Scientist: How does a binder grip a site that mixes exposed loop backbone, acidic side chains and small nonpolar patches on helices? That is the problem posed by this DUF1499 domain-containing protein from Alphaproteobacteria.

The target sequence is: MKNMTARRPRNHFVAAPADSNPHRPDRISPTFTCSAAELYTLVRKTALAQPRTILQSESPKENHLAFVQRTKYWRFPDDIVADIIALEDGGATLMLSSKARYGMEDFGVNKRRVIRWLAALEAGAAQAT

The starting nanobody, numbered sequentially rather than by an antibody scheme, is: EVQLVESGGGLVQPGGSLRLSCAASGFTFSSYYMGWFRQAPGQEREFVALISRRGKRTDYSDSAKGRFTISRDNAKNTVYLQMNSLKPEDTGVYFCAAIGGYGVVGIPESYHYWGQGTQVTVSS

Colleague: Every structure and change in binding here is computed, not measured. Each round is compared with the parent sequence, the best design so far.

Scientist: What effect does V104A, in CDR3, have on affinity?

Colleague: Predicted affinity drops sharply. Binder Val104 rests against target Phe32 and Glu122, and the alanine variant cannot be placed reliably. Losing two methyl groups probably leaves that patch underfilled.

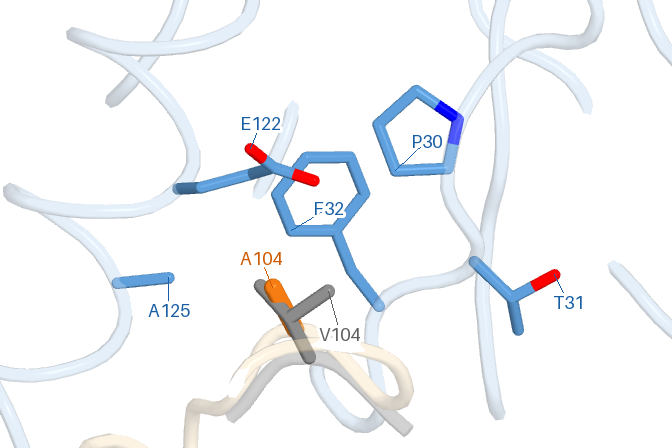
V104A, with the old side chain gray, the new one orange and target residues, including Phe32 and Glu122, blue. The close-ups each come from a single predicted structure, whose polar contacts are dashed; some don't hold up in repeat predictions, and the text doesn't count them.

Scientist: Is binding diminished by G100N?

Colleague: Yes, predicted binding is diminished. Gly100 in CDR3 only grazes target Thr33 and Thr129, and with asparagine the binding mode is uncertain. Those contacts explain little; the loop may need glycine's flexibility.

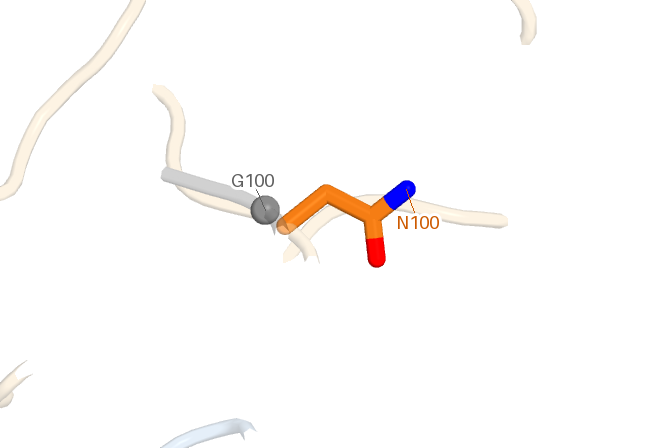
G100N, with no target residue close enough to be drawn.

Scientist: Does Y102G raise, lower or preserve binding?

Colleague: It greatly lowers predicted binding. Tyr102 in CDR3 lies across target Cys34, Glu38, Ala125 and Ala128. Glycine presumably forfeits that broad surface, and no dependable complex emerges.

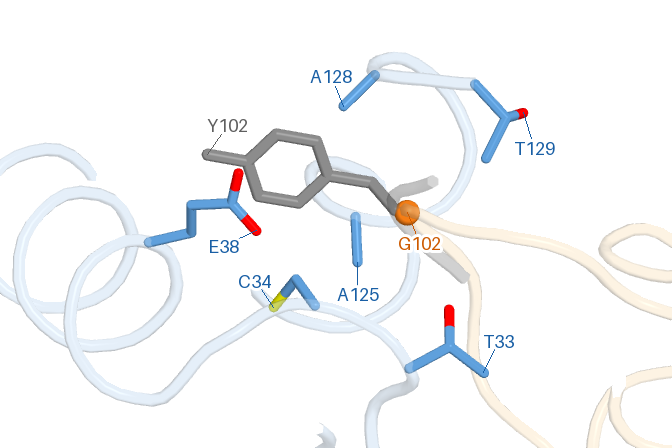
Y102G beside target Cys34, Glu38, Ala125 and Ala128.

Scientist: Would R57Y/D59Y, in CDR2, disrupt binding?

Colleague: Yes, severely, according to the prediction, which finds no convincing arrangement. Binder Arg57 leans on target Leu87, while binder Asp59 has no lasting target contact. Two aromatic rings may fit poorly here, but neither substitution can be blamed alone.

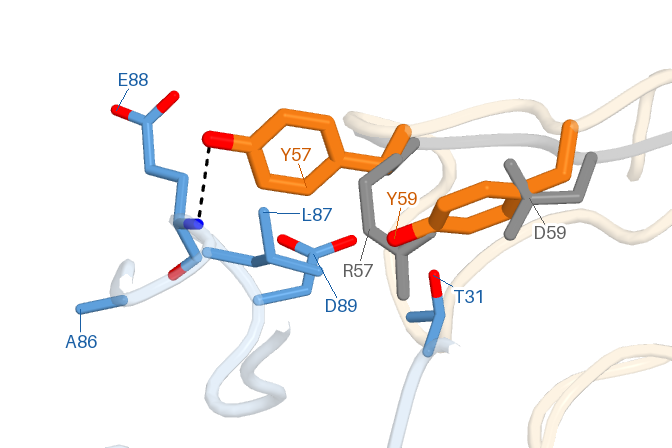
R57Y/D59Y near target Leu87, Glu88 and Asp89.

Scientist: Does R53Q give a stronger binder, a weaker one or no change?

Colleague: Essentially no predicted change, so the parent sequence stays. Arg53 in CDR2 hydrogen-bonds to target Asp89 through its backbone, whereas glutamine only brushes that residue. The positive charge here seems dispensable.

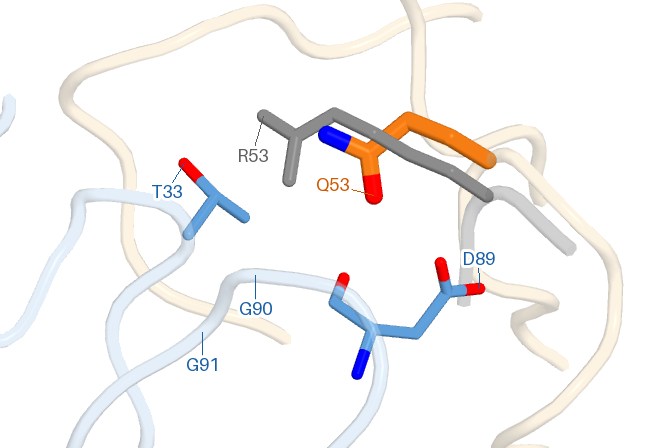
R53Q near target Asp89, Gly90 and Gly91.

Scientist: Does I99L retain, exceed or fall short of the parent sequence's binding?

Colleague: It is predicted to fall far short. Ile99 in CDR3 sits against target Thr33, and the leucine variant has no reliable fit. The two side chains are equal in size, so the position of the branch probably matters.

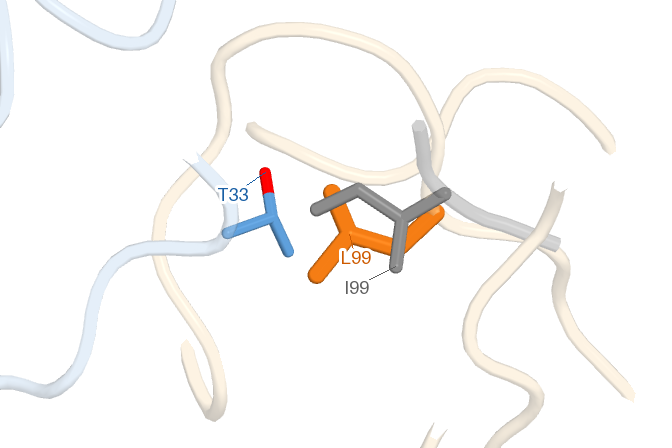
I99L beside target Thr33.

Scientist: How does V104T affect affinity?

Colleague: Computed affinity falls steeply, and the placement becomes uncertain. Threonine keeps valine's shape but would bring a hydroxyl to the contact with target Phe32 and Glu122. Together with alanine, this suggests the position needs both bulk and nonpolar character.

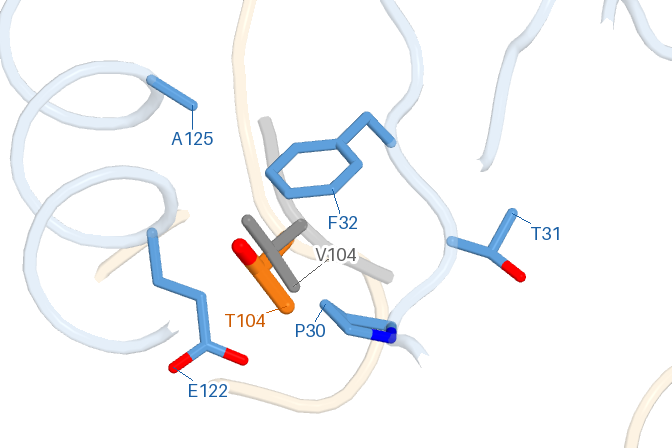
V104T beside target Phe32 and Glu122.

Scientist: Is binding diminished in the S110F variant?

Colleague: No, predicted binding is enhanced, and this becomes the parent sequence. Ser110 in CDR3 scarcely reaches target Ala126, while phenylalanine covers both Ala125 and Ala126, plausibly burying nonpolar helix surface. Binder Arg57 also gains a hydrogen bond to the backbone of target Glu88.

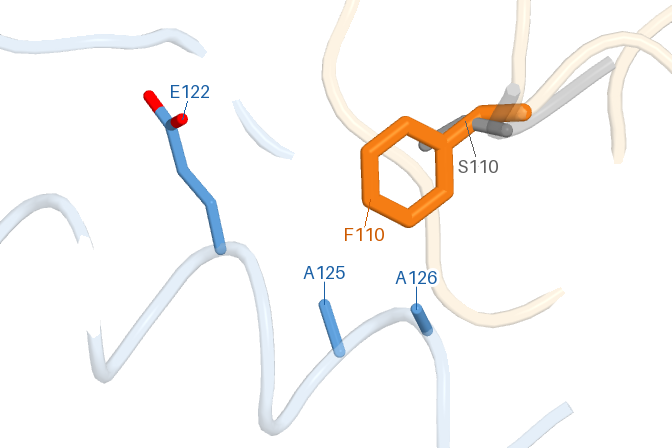
S110F near target Glu122, Ala125 and Ala126.

Scientist: Consider G100P/G103K. Does it raise, lower or preserve binding?

Colleague: It lowers modelled binding drastically, leaving no trustworthy complex. Binder Gly100 lightly touches target Thr33, and binder Gly103 bonds to it backbone to backbone. Proline could distort CDR3 and lysine could crowd that pairing, but their effects are not separated.

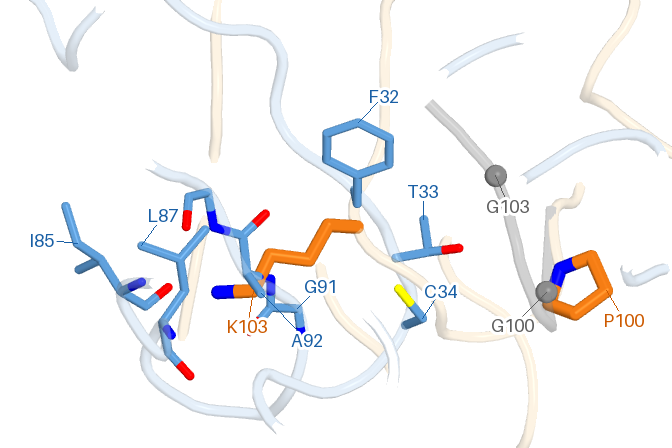
G100P/G103K laid onto the earlier design's pose, near target Phe32, Thr33 and Cys34.

Scientist: Would Y33H/F110S disrupt binding?

Colleague: No, it enhances predicted binding, and both substitutions carry forward. In CDR1, Tyr33 touches target Thr33 and hydrogen-bonds to the backbones of Thr33, Gly90 and Gly91; the smaller histidine simply nestles against Thr33 and Gly90. Binder Ser110 gives up the helix contact, and a backbone bond to target Thr33 shifts from binder Gly101 to Tyr102. These contacts do not readily explain the gain.

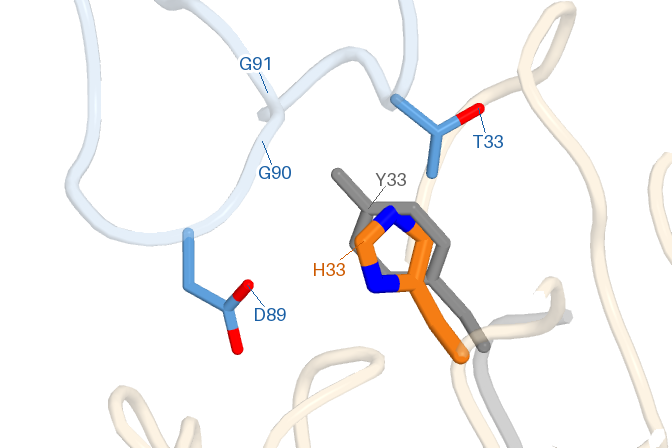
Y33H beside target Thr33, Gly90 and Gly91.

Scientist: On this background, is S110F stronger, weaker or unchanged?

Colleague: About unchanged in the prediction, so Ser110 stays. Phenylalanine again covers target Ala125 and Ala126, and binder Arg53 gains a backbone bond to target Asp89, without evident benefit. This points to binder His33 as the source of the previous round's gain.

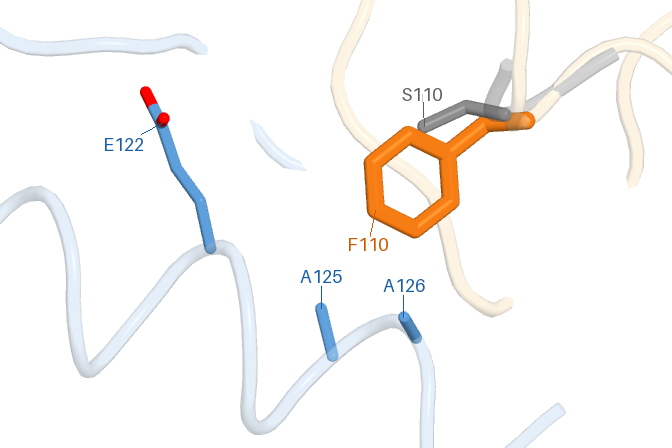
S110F beside target Ala125 and Ala126.

Scientist: Does R54Y retain, exceed or fall short of the parent sequence's binding?

Colleague: Its computed binding falls far short. Tyrosine keeps this CDR2 position's backbone bond and close contact with target Asp89 but loses the salt bridge, so charge pairing probably matters. CDR3's backbone bonds also rearrange, losing one to target Cys34.

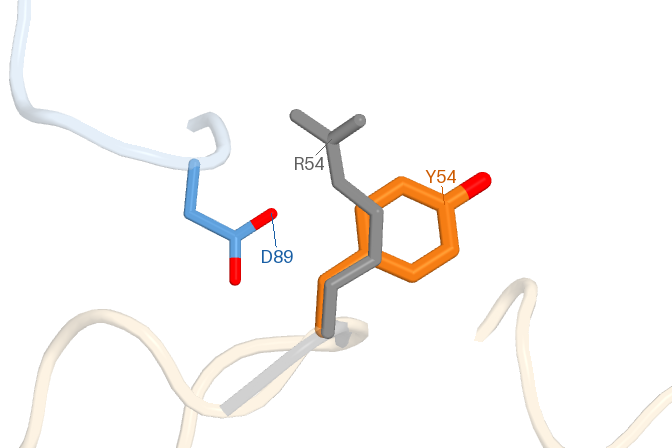
R54Y beside target Asp89.

Scientist: What does G101Q do to affinity?

Colleague: Predicted affinity increases, giving a new parent sequence. Gln101 in CDR3 keeps glycine's backbone pairing with target Cys34, adds a backbone bond to Thr33 and hydrogen-bonds to Glu38 on a target helix. Its amide plausibly suits that carboxylate. Binder Arg53 also gains a backbone bond to target Asp89.

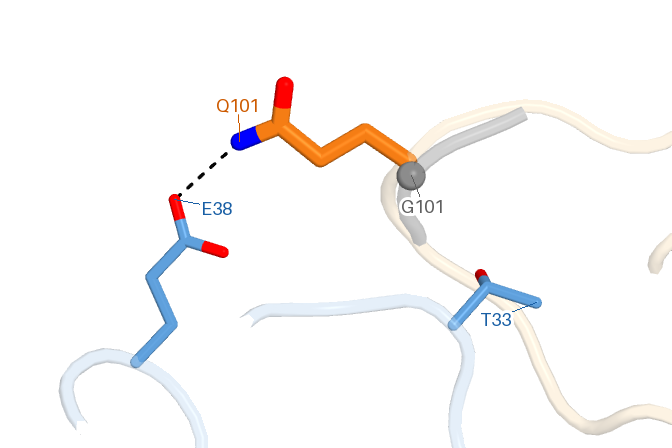
G101Q beside target Thr33 and Glu38.

Scientist: Is binding diminished by Q101Y/Y102K?

Colleague: Yes, it is predicted to be. Binder Tyr101 preserves the backbone bonds and Lys102 still meets target Ala128, but both positions lose their hydrogen bonds to target Glu38. That may be the cost, and lysine forms no compensating salt bridge.

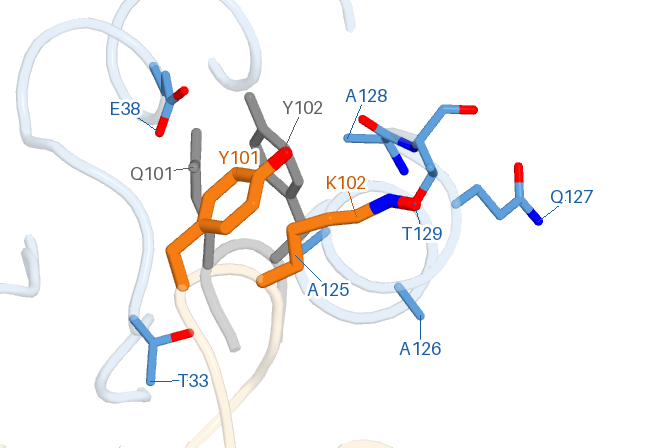
Q101Y/Y102K near target Thr33, Glu38 and Ala128.

Scientist: Does Q101G/Y102V raise, lower or preserve binding?

Colleague: It lowers expected binding greatly. Binder Val102 touches target Cys34, Ala125 and Ala128, but neither substituted position bonds to target Glu38. Backbone bonds also disappear from binder Gly101, Gly100 and Arg53 to target Cys34, Thr33 and Asp89, respectively. Nonpolar contact apparently cannot replace that network.

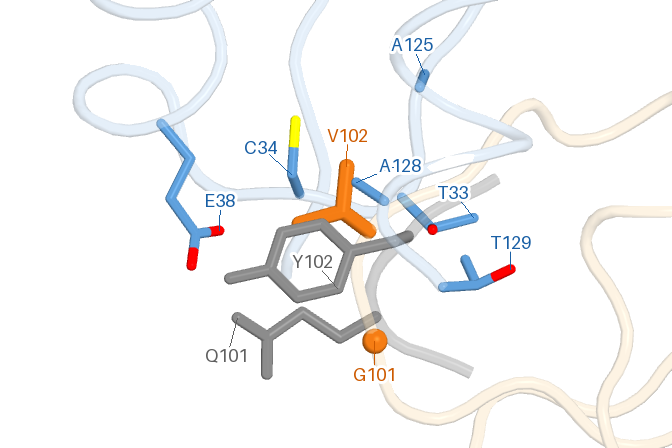
Q101G/Y102V near target Cys34, Glu38, Ala125 and Ala128.

Scientist: Which design is best overall?

Colleague: The one carrying Y33H/G101Q. It is predicted to bind far better than the start, with moderate confidence in its interface.

Its sequence is: EVQLVESGGGLVQPGGSLRLSCAASGFTFSSYHMGWFRQAPGQEREFVALISRRGKRTDYSDSAKGRFTISRDNAKNTVYLQMNSLKPEDTGVYFCAAIGQYGVVGIPESYHYWGQGTQVTVSS

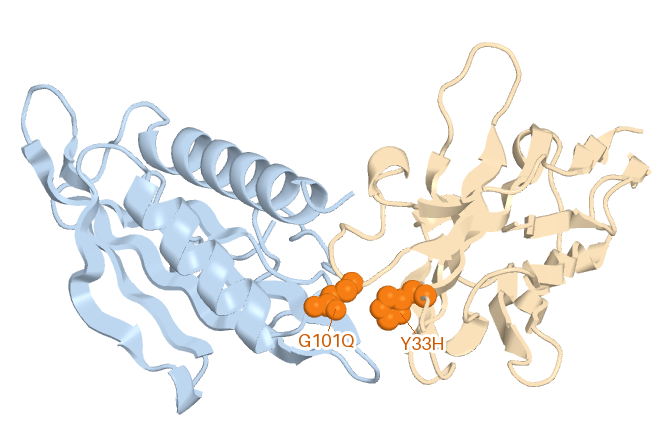
The final complex, with the target pale blue, the binder pale orange and side chains that differ from the start as orange spheres.

Scientist: What does this target want from a binder?

Colleague: The predictions favor a CDR2 that surrounds target Asp89 with hydrogen bonds and supplies a positive charge from Arg54. They favor a CDR3 whose backbone pairs with target Thr31, Thr33 and Cys34, with binder Gln101 and Tyr102 donating hydrogen bonds to target Glu38. On the binder, they also prefer nonpolar, beta-branched Ile99 and Val104, and histidine at 33, after which phenylalanine at 110 adds little.

They argue against shrinking Val104 or making it polar, moving Ile99's branch, stripping Tyr102's ring or replacing Arg54's charge with an aromatic. Gly100 is best kept, as are Gly103, Arg57 and Asp59, though the evidence for those three comes only from paired substitutions.